User: How does this starting nanobody sit on its target, a bacterial BcpO-related WXXGXW repeat protein?

Target: MNPKRLHTALAGALLSLTLLSPAAEAARVVVKIGPPAARVEVRAGAPSPRHVWVGGYWRWDGRAHVWVAGGWQLPPRHRAVWVEGHWKKVRGGWTWVPGHWR

Starting design: QVQLVESGGGLVQAGDSLRLSCAASGRTSRIGLMAWFRQAPGKEREFVAAILRSDGTTYYADSVRGRFTISKDNAKNTVNLRMNSLKSEDTAIYYCAAVFAGTSVDVHDPGDWAYWGQGTQVTVSS

Computed backbone of the complex, before any changes:
Amino acid sequence: MNPKRLHTALAGALLSLTLLSPAAEAARVVVKIGPPAARVEVRAGAPSPRHVWVGGYWRWDGRAHVWVAGGWQLPPRHRAVWVEGHWKKVRGGWTWVPGHWR
Amino acid sequence: QVQLVESGGGLVQAGDSLRLSCAASGRTSRIGLMAWFRQAPGKEREFVAAILRSDGTTYYADSVRGRFTISKDNAKNTVNLRMNSLKSEDTAIYYCAAVFAGTSVDVHDPGDWAYWGQGTQVTVSS
Repeated sequence: MNPKRLHTALAGALLSLTLLSPAAEAARVVVKIGPPAARVEVRAGAPSPRHVWVGGYWRWDGRAHVWVAGGWQLPPRHRAVWVEGHWKKVRGGWTWVPGHWR
Repeated sequence: QVQLVESGGGLVQAGDSLRLSCAASGRTSRIGLMAWFRQAPGKEREFVAAILRSDGTTYYADSVRGRFTISKDNAKNTVNLRMNSLKSEDTAIYYCAAVFAGTSVDVHDPGDWAYWGQGTQVTVSS
């Protein structure tokens, strides 16, 4: 079984799911309690010059905002740029806009 | 193990400027973030400013933003606080604090900081 062919099929399936459902559901979840101030991440040096820091963020777990630590990541493509996620103020509260590679 | 020693405190008049310095010794290569806190009589220790060693990013309490400037000299393992337009409410003992890289902190929480100096007094007369 060729791992590369399997990964290609999974990439296609993930794209289909993105088009059908997940972004619309994420945009509908509204949290009344806004996020706390971001924690300051006292990061160690990057493992290599190609690593990009993906910042931590507050995640709503249904009861409270929980800090999700950041980390060094390798971009999925040579020129990919990380776009940080953020909490967006909306009618009735706040909604999470996930980060992504562009 | 890190030792921090503050200097530069003193008595000044409102409107004056003053510069504090914090010298670090010991395992200074592991320090990732350094800060100034202050404690006025009868009050809790409060955050003033911090600077990341890695890229020089700075953080300020709202009460000092625009008046105080934090800076570093990594070669000398020092962090400085230039305080302009001093007010009587700036009167306090000023403490240097530090934490090693590889963690995250709420800068306003004194309990998130691992190393502390003994402090230097700043008194601002009106």

Expert: All structures and effects on binding here come from computation, not experiment. Numbering is sequential along each chain, rather than by an antibody scheme.

The binder's CDR3 runs alongside a target strand, pairing backbones with target Val40 and Val42. Binder Leu33, Leu52, Tyr59, Val99 and Val107 pack around those valines, while binder Asp55 and Asp112 form salt bridges with target Arg43 and Arg39, respectively. Every edit is to the binder and is compared with the reference, the best design so far.

User: What does p.Thr103Tyr/p.Val105Phe do in CDR3?

Expert: Thr103 rests on target Val42 and hydrogen-bonds to its backbone; Val105 pairs with target Val40. The variant is predicted to bind far worse, with no reliable pose. Threonine and valine favor extended strands, and bulky aromatic replacements may disturb the pairing.

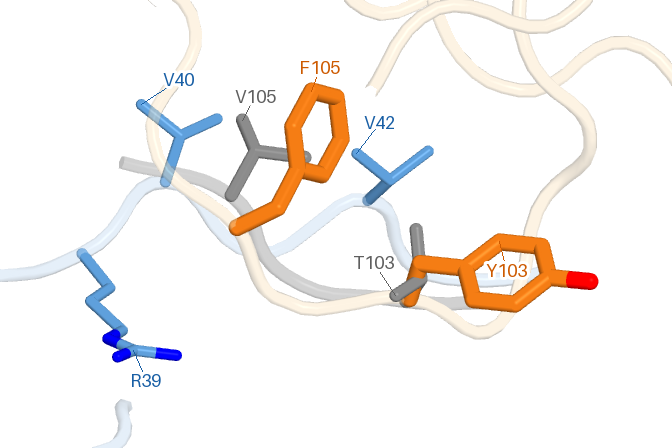
Edits p.Thr103Tyr/p.Val105Phe near target Arg39, Val40 and Val42, with old side chains gray, new ones orange and target residues blue. In every panel, a dashed line is a polar contact in that particular model; the text follows the consensus of the predictions, so the two can differ.

User: And p.Asp55Asn/p.Ser104Gly?

Expert: Asp55, in CDR2, bridges to target Arg43. Ser104, in CDR3, hydrogen-bonds to target Arg39 and lies against target Glu41. This ranks far worse, and its placement is uncertain. Losing the charge, the hydroxyl or both could be responsible.

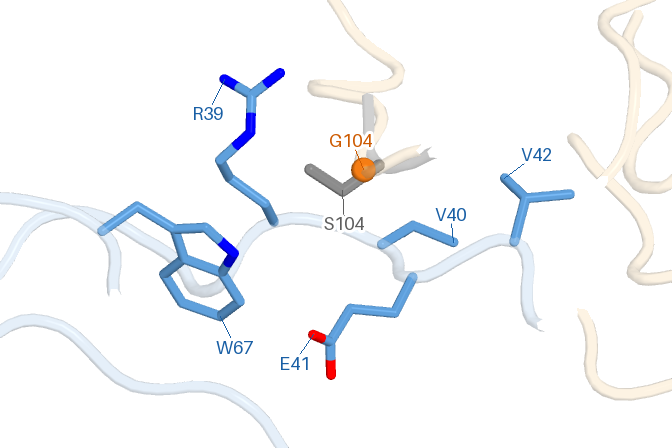
Edit p.Ser104Gly, overlaid on the reference pose, near target Arg39, Glu41 and Trp67.

User: What about p.Asp55Gln/p.Ser104Asp?

Expert: The same contacts with target Arg43, Arg39 and Glu41 are at stake. The pair is computed to be strongly unfavorable, leaving no dependable pose. Glutamine cannot form a salt bridge, and Asp104 might be repelled by target Glu41.

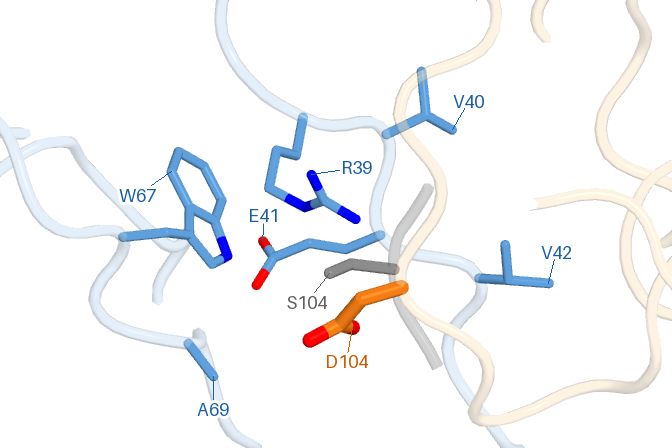
Edit p.Ser104Asp, overlaid on the reference pose, near target Arg39, Glu41 and Trp67.

User: How does p.Gly32Asn/p.Ser54Asn/p.Asp55Gly fare?

Expert: Gly32, in CDR1, grazes target Val42; Ser54 brushes target Arg43, the partner of Asp55. The variant ranks worse. Asn32 packs against target Val42, but neither Asn54 nor Gly55 keeps a stable contact. The lost salt bridge may outweigh the added packing.

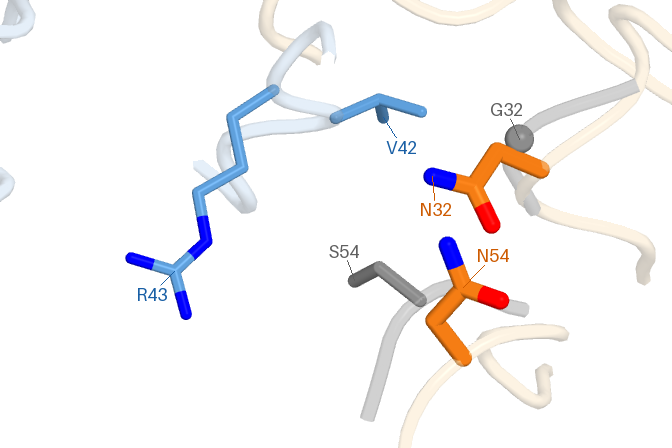
Edits p.Gly32Asn/p.Ser54Asn beside target Val42 and Arg43.

User: What happens with p.Val99Trp/p.Ala101Leu in CDR3?

Expert: Val99 packs against target Val42, while Ala101 only skims target Val42, Arg43 and Ala44. This variant is predicted to bind better and becomes the reference.

Leu101 reaches target Ala44, whereas Trp99 hardly meets target Val42 and Thr103 loses its packing there. In CDR2, Leu52 now leans on target Arg43, and Ser54 bonds to that arginine's backbone and touches target Ala44. Broader coverage of this target loop plausibly helps, though the edits are not separated.

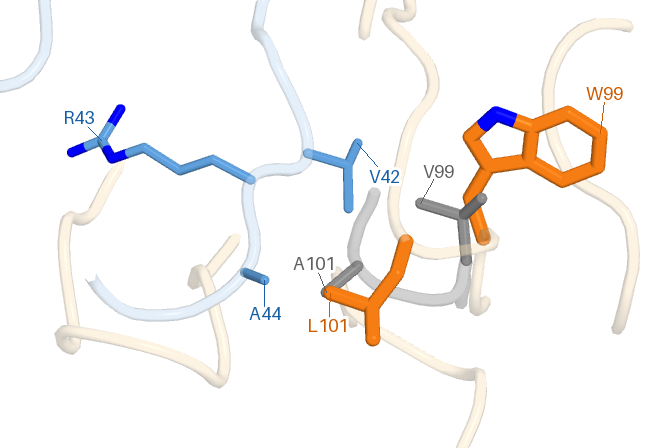
Edits p.Val99Trp/p.Ala101Leu beside target Val42, Arg43 and Ala44.

User: From there, what about p.Leu33Phe/p.Phe100Glu/p.Thr103Ser?

Expert: Leu33, in CDR1, covers target Val40 and Val42. Phe100 grazes target Val42, and Thr103 pairs with its backbone. The combination ranks far worse and has no trustworthy pose. Added bulk or a new charge near the nonpolar valines could be the cause.

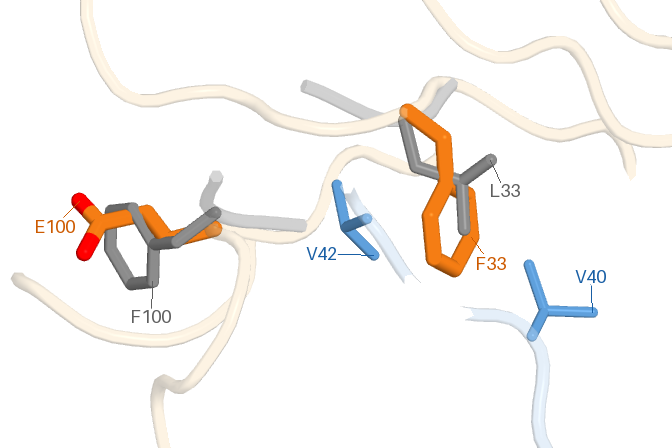
Edits p.Leu33Phe/p.Phe100Glu, overlaid on the reference pose, near target Val40 and Val42.

User: And p.Thr103Ser/p.Val107Pro?

Expert: Thr103 supplies that backbone bond, and Val107, also in CDR3, sits on target Val40. The variant ranks about the same, so the reference stays. Ser103 keeps the bond and Pro107 keeps the packing, suggesting that threonine's methyl is dispensable here and that proline offers a comparable nonpolar surface.

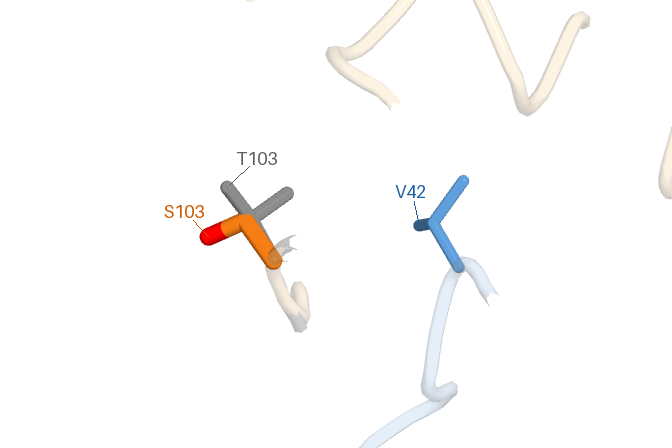
Edit p.Thr103Ser beside target Val42.

User: What about p.Leu33Phe/p.Thr103Ser/p.Val107Pro?

Expert: Leu33 spans both target valines, Thr103 pairs with target Val42, and Val107 touches target Val40. Predicted binding is far worse, with no settled pose. The other two edits are neutral together, which implicates Phe33 in this setting. Its ring may lack room alongside the binder's Trp99.

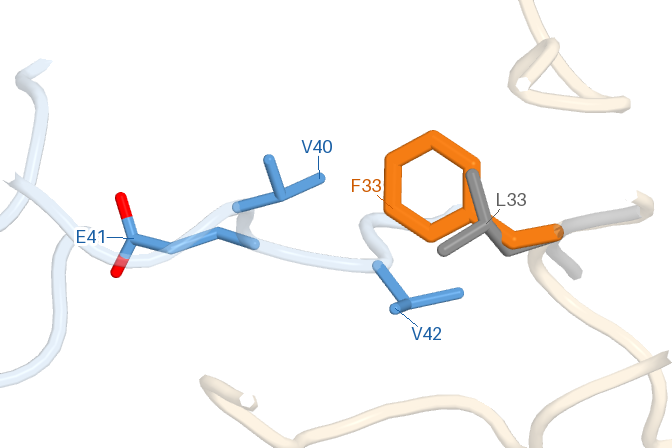
Edit p.Leu33Phe, overlaid on the reference pose, near target Val40, Glu41 and Val42.

User: How does p.Leu33Phe/p.Ser104Ile compare?

Expert: Leu33 lies over the target valines; Ser104 bonds to target Arg39 and packs against it and target Glu41. This is computed to be strongly unfavorable, without a credible pose. Phe33 again accompanies Trp99, and isoleucine puts a greasy branch between charged residues, so either edit could hurt.

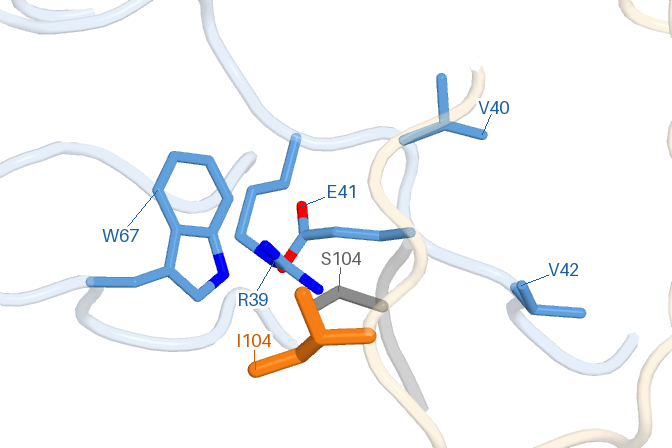
Edit p.Ser104Ile, overlaid on the reference pose, near target Arg39, Glu41 and Trp67.

User: What does p.Leu33Trp/p.Gly102Thr do?

Expert: Leu33 contacts both target valines, and Gly102, in CDR3, pairs with the backbone of target Val42. The variant ranks far worse and cannot be placed with confidence. Tryptophan may crowd the patch, while threonine adds a side chain where the backbones come close.

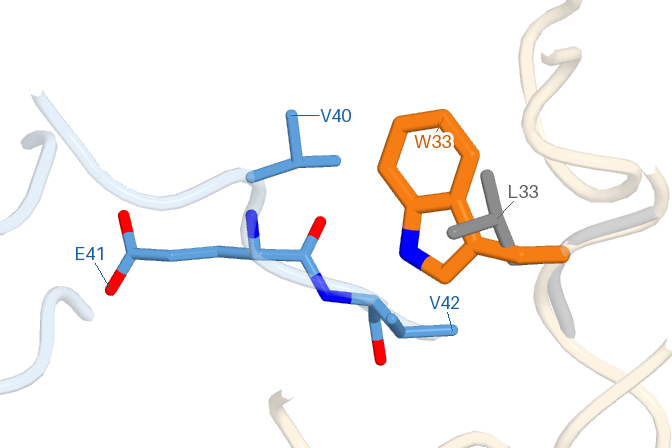
Edit p.Leu33Trp, overlaid on the reference pose, near target Val40, Glu41 and Val42.

User: And p.Leu101Tyr/p.Gly102Trp/p.Val105Gln?

Expert: Leu101 rests on target Ala44, while Gly102 and Val105 pair with target Val42 and Val40. This is predicted to bind far worse, and no clear pose emerges. Two neighboring rings may obstruct the strand pairing, though Gln105 could contribute too.

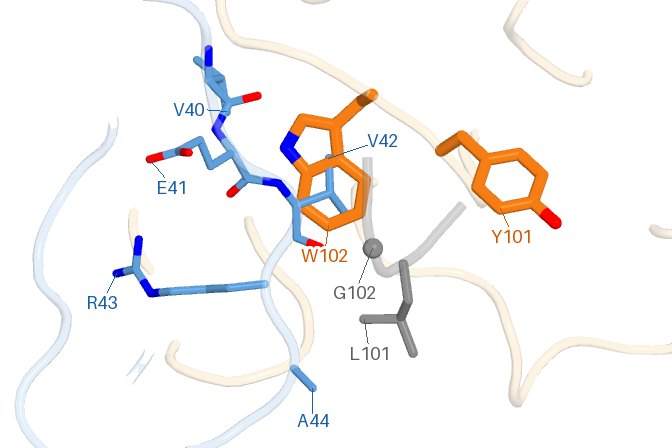
Edits p.Leu101Tyr/p.Gly102Trp, overlaid on the reference pose, along target Val40 to Ala44.

User: What about p.Ser104Glu/p.Asp112Lys?

Expert: Both original residues hold target Arg39, Ser104 through hydrogen bonds and CDR3's Asp112 through a salt bridge. The variant ranks far worse, its position unresolved. Like charges probably clash, with Lys112 near target Arg39 and Glu104 near target Glu41.

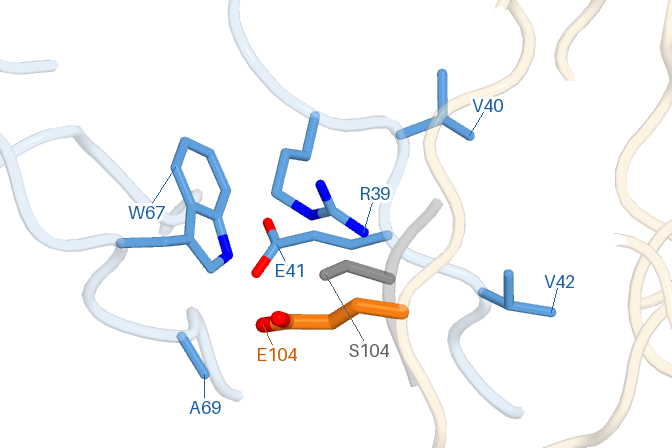
Edit p.Ser104Glu, overlaid on the reference pose, near target Arg39, Glu41 and Trp67.

User: How does p.Leu33Phe/p.Trp99Val/p.Val107Pro fare?

Expert: Leu33 covers both target valines, Trp99 grazes target Val42, and Val107 meets target Val40. The combination is computed to be favorable and becomes the reference.

Phe33 and Pro107 preserve their predecessors' packing, and Val99 touches only lightly. Leu52 gains target Val40 but leaves target Arg43, and Ser54 loses its contacts with target Arg43 and Ala44. Every earlier Phe33 variant carries Trp99, so shrinking that residue may make room for the phenyl ring, although no variant isolates this effect.

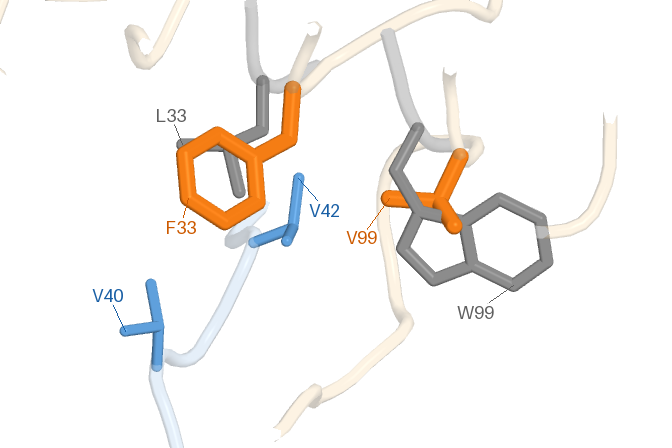
Edits p.Leu33Phe/p.Trp99Val beside target Val40 and Val42.

User: On that reference, what does p.Thr103Pro/p.Asp112Asn do?

Expert: Thr103 pairs with target Val42, and Asp112 bridges to target Arg39. The variant is predicted to bind far worse, lacking a reliable pose. Proline has no backbone NH to donate and asparagine has no charge, so both interactions are likely to suffer.

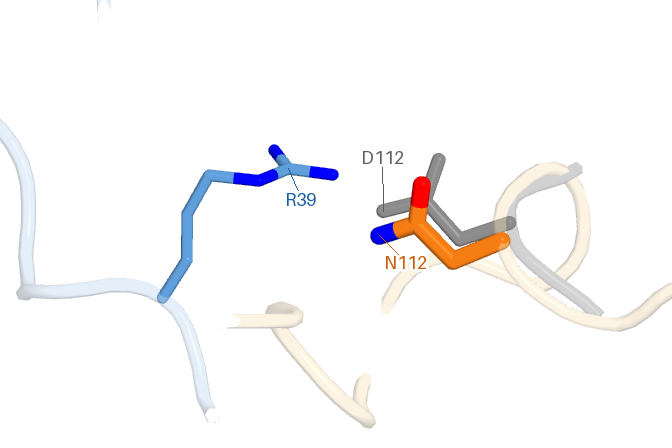
Edit p.Asp112Asn, overlaid on the reference pose, near target Arg39.

User: And p.Phe100Ser/p.Gly102Pro/p.Pro107Trp?

Expert: Phe100 brushes target Val42, Gly102 bonds to its backbone, and Pro107 sits on target Val40. This ranks far worse, with its placement in doubt. Proline could distort the paired stretch or tryptophan overfill the space by target Val40; losing Phe100 might also matter.

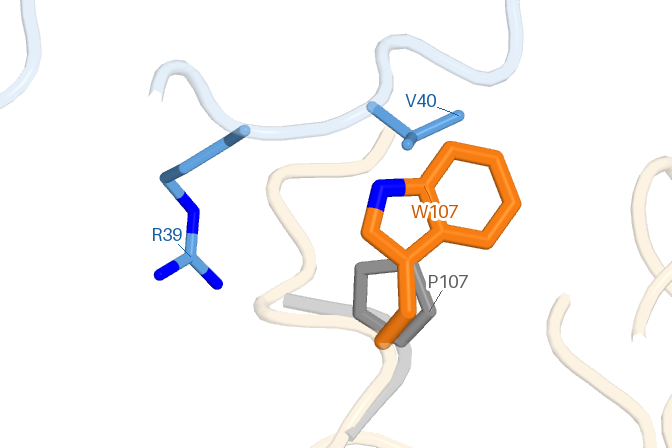
Edit p.Pro107Trp, overlaid on the reference pose, near target Arg39 and Val40.

User: What about p.Leu101Ile/p.Gly102Gln?

Expert: Leu101 packs against target Ala44, and Gly102 pairs with target Val42. The edits are computed to be strongly unfavorable. The binder shifts, yet Ile101 touches target Arg43 and Ala44, and Gln102 keeps the backbone bond. These contacts do not explain the drop, though accommodating a side chain at 102 may force the shift.

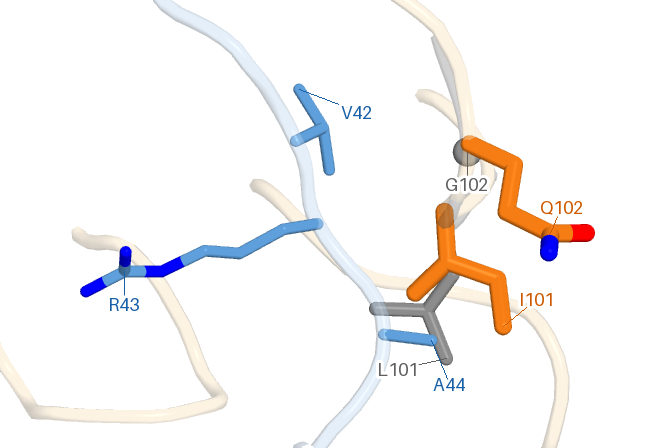
Edits p.Leu101Ile/p.Gly102Gln beside target Val42, Arg43 and Ala44.

User: Which design is best overall?

Expert: The one carrying p.Leu33Phe/p.Ala101Leu/p.Val107Pro relative to the start. It is predicted to bind far better than the starting design, with moderate confidence in the modelled interface.

Final design: QVQLVESGGGLVQAGDSLRLSCAASGRTSRIGFMAWFRQAPGKEREFVAAILRSDGTTYYADSVRGRFTISKDNAKNTVNLRMNSLKSEDTAIYYCAAVFLGTSVDPHDPGDWAYWGQGTQVTVSS

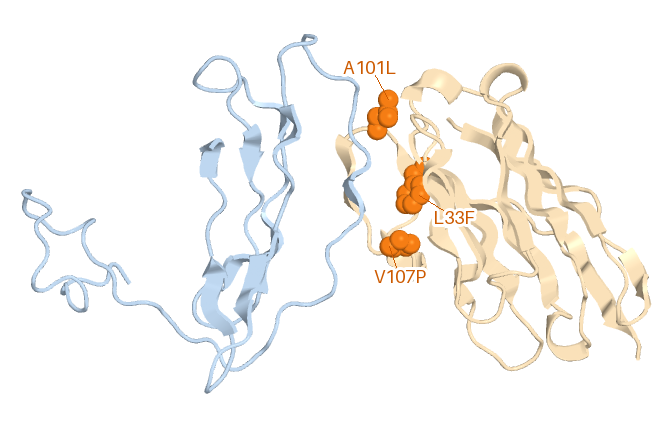
The whole final complex, with the target pale blue, the binder pale orange and side chains that differ from the start as orange spheres.

User: What does this target want from a binder?

Expert: The predictions favor backbone pairing with target Val40 and Val42 through binder residues 102, 103 and 105. That suits glycine at 102, threonine or serine at 103, and valine at 105. Around those target valines they favor nonpolar packing from binder Phe33, Leu52, Tyr59 and Pro107, with a small valine at 99. Binder Leu101 extends the coverage to target Ala44.

On the polar side, they favor a small hydroxyl at binder 104, where serine hydrogen-bonds to target Arg39 and Trp67 in the final model, and an acid at binder 112 facing target Arg39. Variants replacing binder Asp55 all rank lower, although its salt bridge is not among the final contacts.

The predictions argue against proline or bulky side chains in the paired stretch, replacing Ser104, removing the negative charge at 112, and large rings at both 33 and 99. Most of these cautions come from combined edits, so they are inferences about each position.